A valine on a helix of the target, ringed by binder side chains, marks the centre of this site. The target is a type II toxin-antitoxin system RelE/ParE family toxin from Phenylobacterium aquaticum, and the binder is a 94-residue minibinder. All structures and outcomes here are computed from modelled interfaces, not measured.

Target sequence: MRRLIISLEGQVDISGILAHSAEAFGLNARSRYRTLLDVALRDLINDPNLVGSQVRAELGAGVRVYSLRNSRQRARVSGGTVSEPRHVIVYEYDEAQVRVMRILHEAMDLARHIHPSSPL

Starting binder: QNINFDNMSDKELNKLIKYLAKILAEAASGKLEGGMTDEEFISFLKSIKKILEKLEKKFPKSPISHKIKLLKQIVRVIKYDPEDGIKLIKQFLQ

The two are predicted to dock like this:
């Protein structure tokens, strides 16, 4: 079973997304987004090559991208789910670990936001 | 503290960024303890964001630019979740 490592930048990304969701759309929206993030991270731990994961070697050797929308149905709860998730997880992995680098809005230029020497 | 932005080395810039992070954590702690009104807190955060934006524009190619961008994001977190913001700053200063 792989360990999940989230960089400081990735932790800040998560905190910012949840804070914005709560302010803009309320605590129920924040809770649904939190559930979606948790399910997506679990999906990556279970299979970092799962359907919906894409190799993005131009962002760095071994770098992959996974859109949260691909975990949407598995994250469904009685209150619903996030209808149009717009964030992607930027990560890499090996036999021991899944290492999340960033969680960015899909409209962003990912190359500009991936720091080559980011601590993992 | 009076800080001159002209002719800053990467080492001096890094020290300034660490100082800004420390006073952000102090302000977030003061907000949680009830020592600061919402208006005072938001005004302080806007001032720090403005300084970070100026530093980012002045030193766009510095290796410290990554830290400036990250601290700008932490300012946003502190606005909505001061406790989480303090935890992020502790990691930022390690």
């Amino acid at each position: 079973m792989r360990r999940l490592i989230i960089s400081l930048e990735g932790q800040v990304d998560i905190s910012g997304i949840l804070a914005h969701s709560a302010e803009a759309f309320g605590l129920n929206a924040r809770s649904r987004y939190r559930t979606l993030l948790d399910v997506a991270l679990r999906d990556l731990i279970n299979d970092p090559n799962l359907v919906g994961s894409q190799v993005r070697a131009e962002l760095g050797a071994g770098v992959r991208v996974y859109s949260l929308r691909n975990s949407r149905q598995r994250a469904r709860v009685s209150g619903g789910t996030v209808s149009e998730p717009r964030h992607v997880i930027v990560y890499e992995y090996d036999e021991a670990q899944v290492r999340v680098m960033r969680i960015l809005h899909e409209a962003m230029d990912l190359a500009r936001h991936i720091h080559p020497s980011s601590p993992l | 503290q009076n800080i001159n932005f002209d002719n800053m080395s990467d080492k001096e810039l890094n020290k300034l960024i660490k100082y800004l992070a420390k006073i952000l954590a102090e302000a977030a702690s003061g907000k949680l303890e009830g020592g600061m009104t919402d208006e005072e807190f938001i005004s302080f955060l806007k001032s720090i964001k403005k300084i970070l934006e100026k530093l980012e524009k002045k030193f766009p190619k510095s290796p410290i630019s990554h830290k400036i961008k990250l601290l700008k994001q932490i300012v946003r977190v502190i606005k909505y979740d001061p406790e989480d913001g303090i935890k992020l700053i502790k990691q930022f200063l390690q």

That valine, target Val12, meets Leu70, Gln73 and Ile74 of binder helix 3 and Leu88 of helix 4. On one side, binder Leu70, Gln91 and Phe92 cover target Leu8. On the other, binder Val77 and Asp84 meet target Ser15, and binder Tyr80 reaches target Ala19 and Glu23. Each mutant is built on the best binder so far, the incumbent, and compared with it.

## Mutant 1

The pair p.His66Ser + p.Phe92Trp ranks lower than the starting design. Originally, His66 in helix 3 hydrogen-bonds to target Glu9 and lies against target His115, while Phe92 in helix 4 covers target Leu8. The mutant cannot be placed reliably. Serine may be too short or tryptophan too bulky, but their effects are not separable.

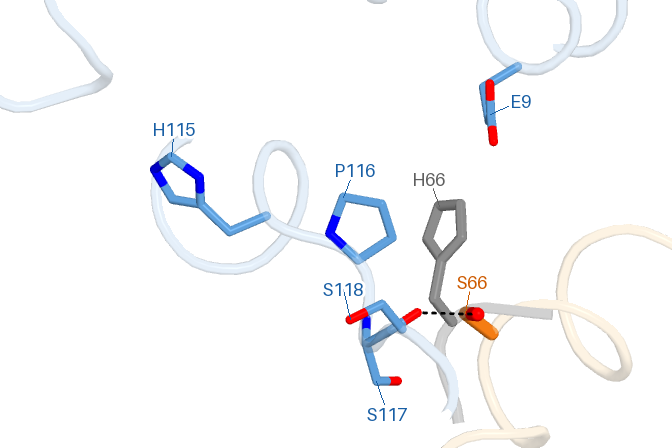
The p.His66Ser edit beside target Glu9, His115, Pro116, Ser117 and Ser118, with the old side chain gray, the new one orange and target residues blue. These views use one predicted model apiece and draw its polar contacts as dashes; the text counts only contacts that most of the models share.

## Mutant 2

With p.Tyr80Val, the design comes out ahead in the prediction and becomes the incumbent. Valine keeps the packing of this helix 3 position against target Ala19 and Glu23, but gives up tyrosine's hydrogen bond to Glu23. That bond appears dispensable, and a compact nonpolar group may sit better on the small alanine.

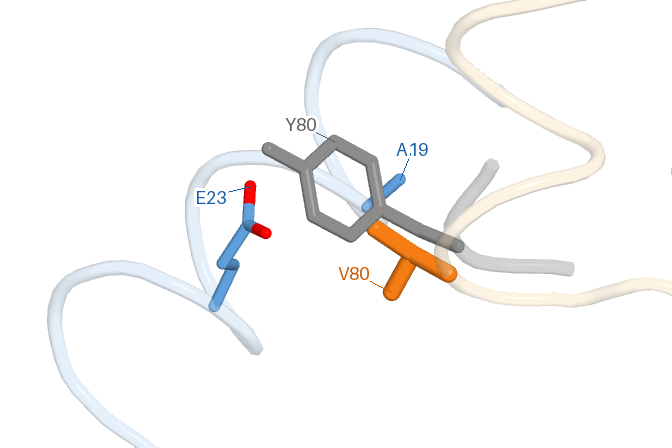
The p.Tyr80Val edit beside target Ala19 and Glu23.

## Mutant 3

Combining p.Leu70Asn + p.Phe92Leu gives a far poorer predicted binder. In the incumbent, Leu70 spans target Leu8, Glu9 and Val12, and Phe92 also rests on Leu8. No dependable complex emerges. A polar amide and a smaller hydrophobe plausibly cover this nonpolar patch less well, though neither edit is isolated.

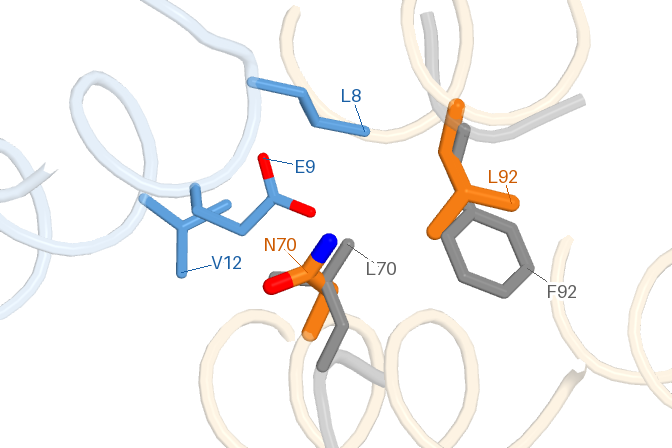
The p.Leu70Asn + p.Phe92Leu edits with target Leu8, Glu9 and Val12.

## Mutant 4

The double edit p.Ile74Thr + p.Lys79Pro underperforms badly in silico. Beforehand, Ile74 presses against target Val12 and Lys79 only grazes target Glu23; afterwards, the binder's position is uncertain. Threonine brings a hydroxyl to a hydrophobic contact, and proline may distort helix 3, so either could be responsible.

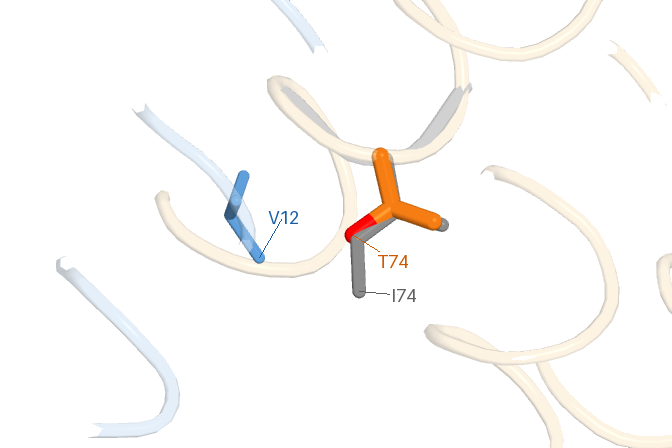
The p.Ile74Thr edit near target Val12, with the mutant laid onto the earlier design's pose.

## Mutant 5

The design carrying p.Ile74Met + p.Leu88Ile comes out behind in the prediction. Met74 still meets target Val12. Leu88, however, sits snugly on target Gln11 and Val12, whereas Ile88 merely brushes Leu8, Val12 and Ser15. Looser packing may explain the decline, which occurs despite a new salt bridge from binder Asp81 to target Arg30.

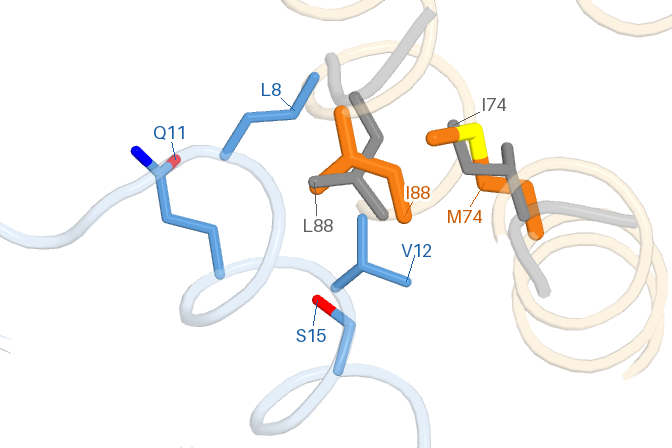
The p.Ile74Met + p.Leu88Ile edits with target Leu8, Gln11, Val12 and Ser15.

## Mutant 6

The combination p.Leu70Lys + p.Gln91His ranks far lower. It replaces the leucine lying across target Leu8, Glu9 and Val12, along with a helix 4 glutamine that touches Leu8, and leaves no trustworthy binding geometry. Burying lysine's charge could cost more than pairing with Glu9 returns, although the histidine may also contribute.

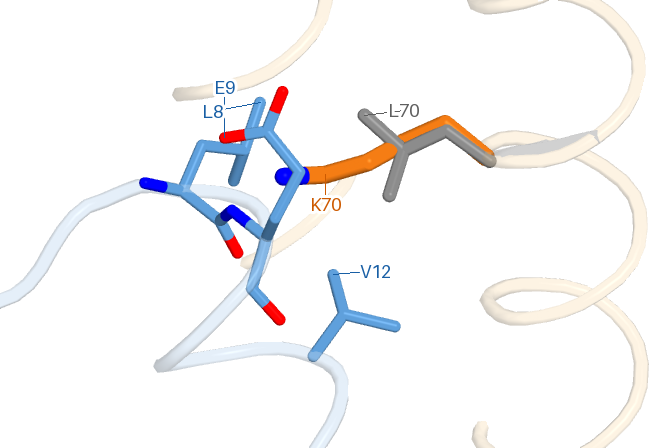
The p.Leu70Lys edit near target Leu8, Glu9 and Val12, superimposed on the earlier design's pose.

## Mutant 7

On its own, p.Phe92Gly makes a poorer predicted binder. The ring covering target Leu8 disappears, and contacts form with the target's C-terminal tail. Gly92 makes a backbone-to-backbone hydrogen bond with target Leu120, binder Leu70 leans on that same leucine, and binder Lys67 hydrogen-bonds to the backbone of target Pro119. These gains apparently cannot replace the aromatic packing.

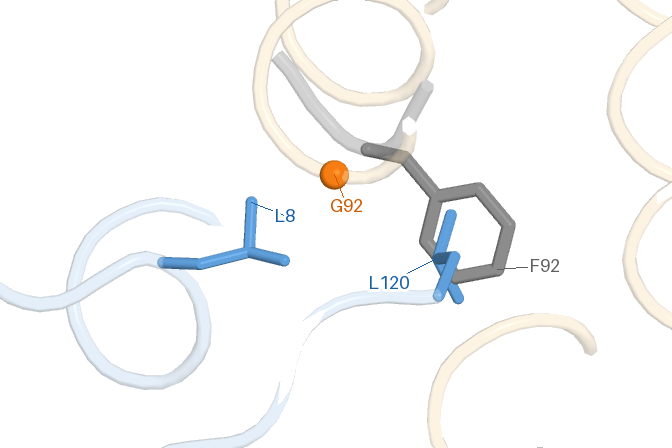
The p.Phe92Gly edit with target Leu8 and Leu120.

## Mutant 8

The edit p.Asp81Trp underperforms in silico. Asp81, in the loop between helices 3 and 4, scarcely reaches target Arg30, while tryptophan lies against both target Ala19 and Arg30. Binder Asp84 meanwhile loses its hydrogen bond to target Ser15. The rigid indole may disturb its surroundings more than its added contact is worth.

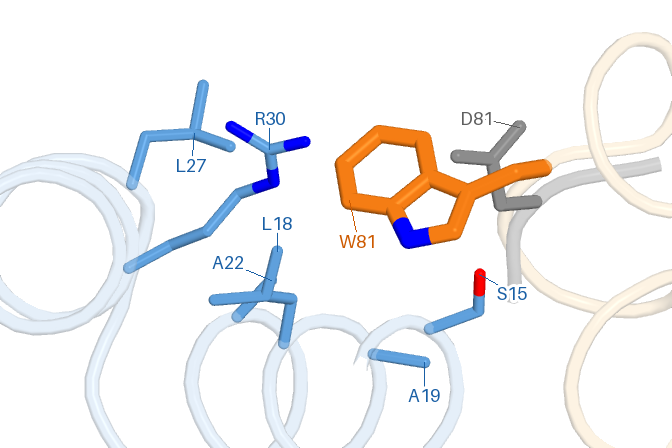
The p.Asp81Trp edit among target Ser15, Leu18, Ala19, Ala22, Leu27 and Arg30.

## Mutant 9

With p.His66Lys, the design ranks lower. Histidine packs against target Glu9 and hydrogen-bonds to it, but lysine settles on target Pro116 instead of pairing with the acid. Losing the Glu9 contact is a likely cost, and a salt bridge gained between binder Asp81 and target Arg30 does not offset the change.

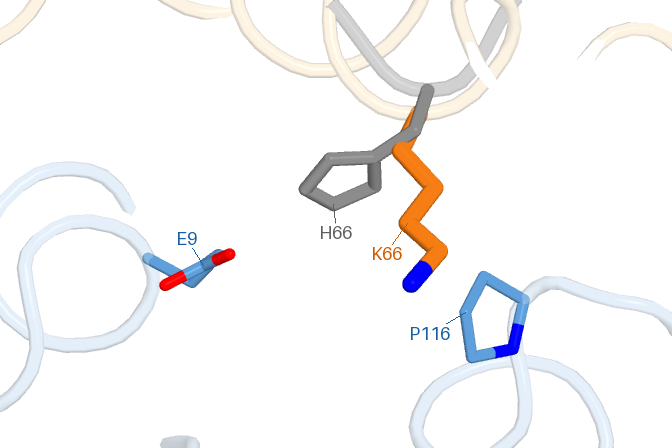
The p.His66Lys edit with target Glu9 and Pro116.

## Mutant 10

Introducing p.Val80Pro puts the design far behind in the prediction. Valine rests on target Ala19 and Glu23, whereas proline retains only a glancing contact with Ala19. Because proline lacks a backbone amide hydrogen, it probably unsettles the end of helix 3 as well.

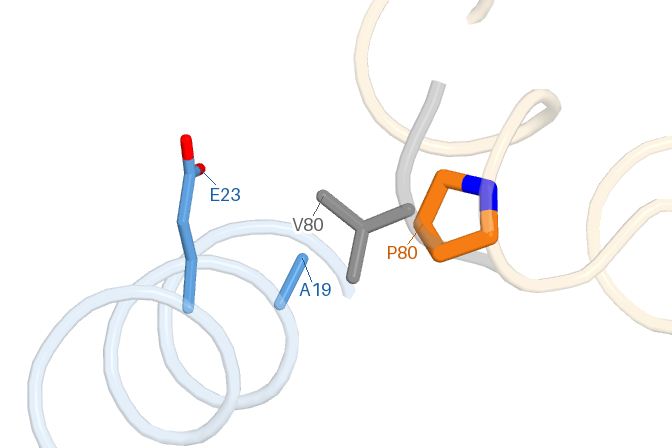
The p.Val80Pro edit beside target Ala19 and Glu23.

## Mutant 11

The pair p.Arg76Ala + p.Lys79Arg outperforms the incumbent in silico, and both edits are carried forward. Position 76 has no persistent target contact before or after. At position 79, lysine's marginal touch on target Glu23 becomes an arginine salt bridge. That ion pair is a plausible source of the gain, but helix-favoring alanine may help too.

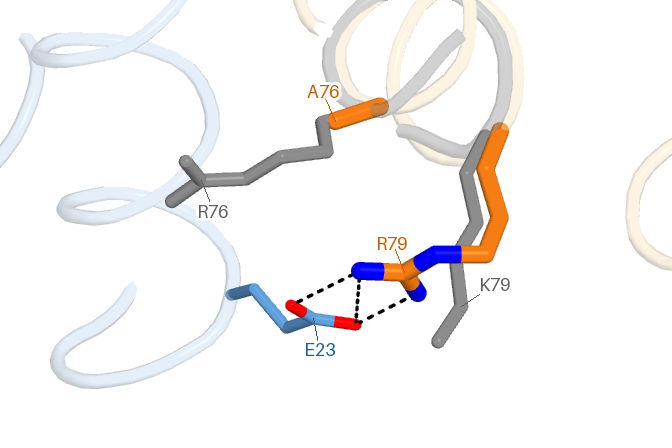
The p.Arg76Ala + p.Lys79Arg edits with target Glu23.

## Mutant 12

A far poorer predicted binder results from p.Gln73Leu + p.Val77Pro. Where Gln73 packs against target Val12, leucine only skims Val12 and Arg102. Pro77 keeps valine's contact with target Ser15 and adds Gly16, but binder Gln91 loses its hydrogen bond to target Gln11. Proline inside helix 3 may shift the wider interface, though its share is unresolved.

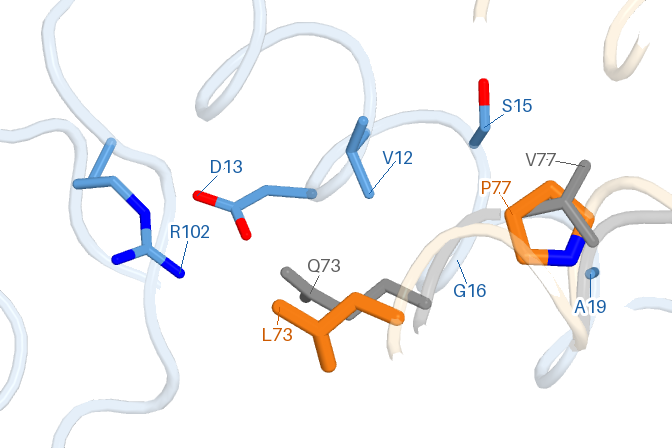
The p.Gln73Leu + p.Val77Pro edits among target Val12, Asp13, Ser15, Gly16, Ala19 and Arg102.

## Mutant 13

The single edit p.Asp84Phe ranks far lower. Asp84 in helix 4 hydrogen-bonds to target Ser15, which a phenyl ring cannot do in the same way. The mutant has no convincing docked arrangement, so crowding of this polar spot by the ring remains an inference.

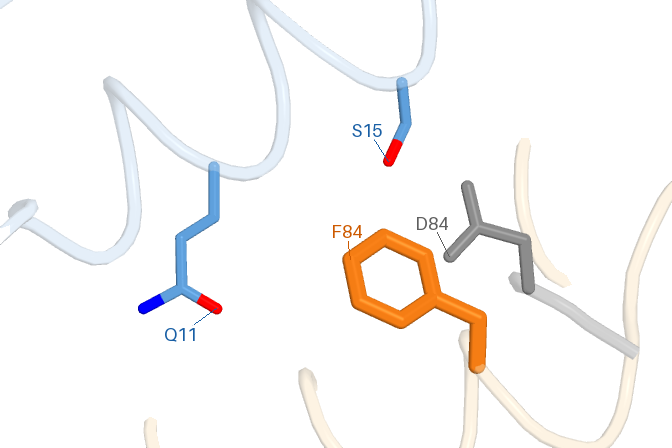
The p.Asp84Phe edit with target Gln11 and Ser15.

## Mutant 14

Together, p.Arg79Lys + p.Val80Glu come out far behind in the prediction. They remove the arginine paired with target Glu23 and the valine on target Ala19, and the binder cannot be positioned with confidence. Since earlier incumbents tolerate Lys79, suspicion falls on Glu80, a negative charge near Glu23, although it is not tested alone.

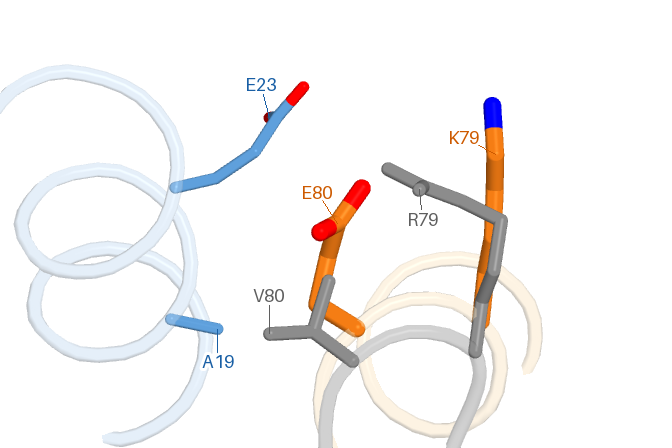
The p.Arg79Lys + p.Val80Glu edits beside target Ala19 and Glu23.

## Mutant 15

The design with p.Asp84Tyr underperforms by a wide margin in silico. The aspartate that bonds to target Ser15 is again replaced, and no reliable complex is found. Tyrosine's hydroxyl offers no rescue, suggesting that small size or negative charge matters here beyond the ability to hydrogen-bond.

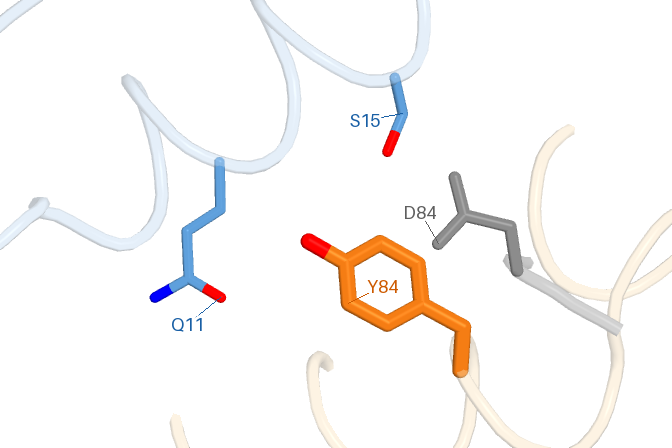
The p.Asp84Tyr edit with target Gln11 and Ser15.

## Mutant 16

The combination p.Val77Thr + p.Asp84Lys is a much poorer predicted binder. Both original residues engage target Ser15, valine by packing and aspartate by a hydrogen bond; the new contacts are undetermined. A long, positive side chain at 84 would fit the pattern of the aromatic failures, but added polarity at 77 may also hurt.

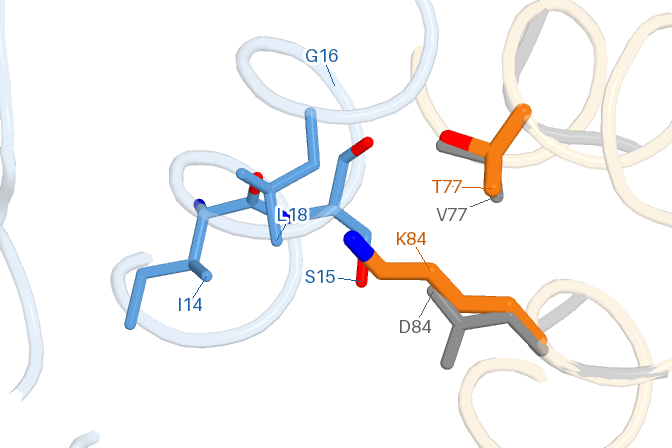
The p.Val77Thr + p.Asp84Lys edits near target Ile14, Ser15, Gly16 and Leu18, laid onto the earlier design's pose.

## Mutant 17

With p.Phe92Gln, the design ranks far below the incumbent. A flexible polar amide replaces the ring on target Leu8, and the binding mode becomes uncertain. Taken with the glycine result, this points to a need for hydrophobic cover over that leucine.

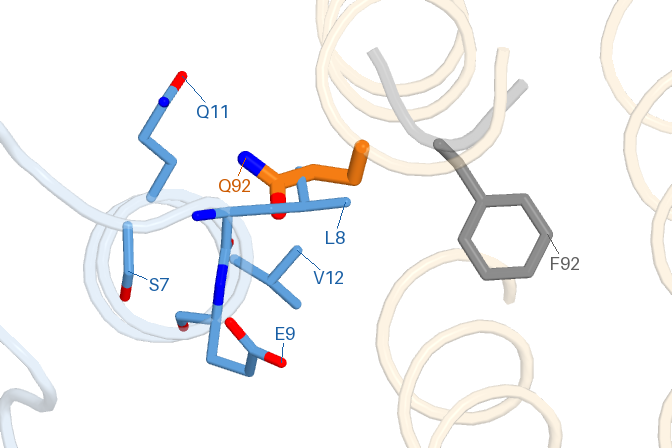
The p.Phe92Gln edit near target Ser7, Leu8, Glu9, Gln11 and Val12, superimposed on the earlier design's pose.

## Mutant 18

The pair p.Gln73Arg + p.Asp81Met comes out ahead in the prediction and is retained. Arg73 preserves the packing on target Val12 and adds a salt bridge to target Asp13, despite approaching the like-charged target Arg102. Where Asp81 hardly meets target Arg30, Met81 spreads over target Ser15, Leu18, Ala19 and Arg30, perhaps fitting more flexibly than tryptophan. Binder Asp84 loses its hydrogen bond to Ser15, so that bond alone seems not to explain the sensitivity of position 84. Neither edit can take sole credit.

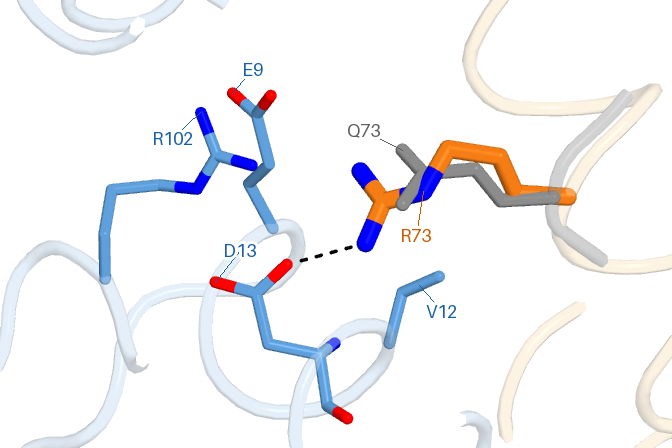
The p.Gln73Arg edit with target Glu9, Val12, Asp13 and Arg102.

## Final design

Mutant 18 is the best overall and a far better predicted binder than the start, with a confidently modelled interface. It carries p.Gln73Arg + p.Arg76Ala + p.Lys79Arg + p.Tyr80Val + p.Asp81Met.

Final binder: QNINFDNMSDKELNKLIKYLAKILAEAASGKLEGGMTDEEFISFLKSIKKILEKLEKKFPKSPISHKIKLLKRIVAVIRVMPEDGIKLIKQFLQ

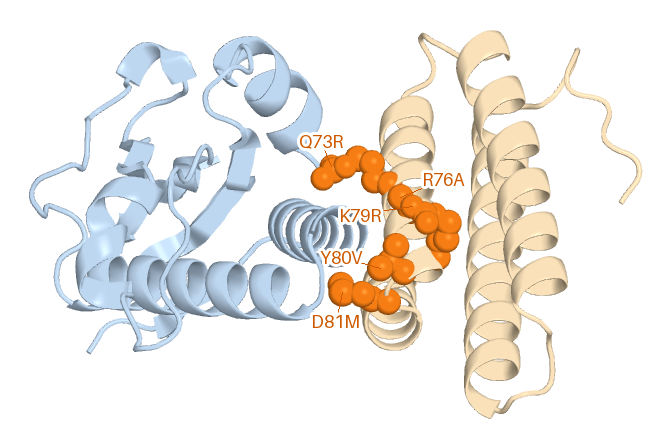
The whole final complex, with the target pale blue, the binder pale orange and side chains that differ from the start as orange spheres.

The predictions favor a hydrophobic centre, with binder Leu70, Ile74, Leu88 and Phe92 covering target Leu8 and Val12. Beside it, they keep binder Gln91 bonded to target Gln11 and binder Val77 on target Ser15, and prefer histidine to lysine at 66 and aspartate to aromatics at 84. Farther along, they favor a compact valine at 80 against target Ala19. Evidence from paired edits supports a flexible hydrophobe at 81 and arginines at 73 and 79, facing target Asp13 and Glu23.

They disfavor designs with polar or charged groups in the hydrophobic centre, proline in helix 3, an acid at 80 or bulky rings at 81 and 84. New contacts at the edge do not appear to make up for weaker packing on target Leu8 and Val12.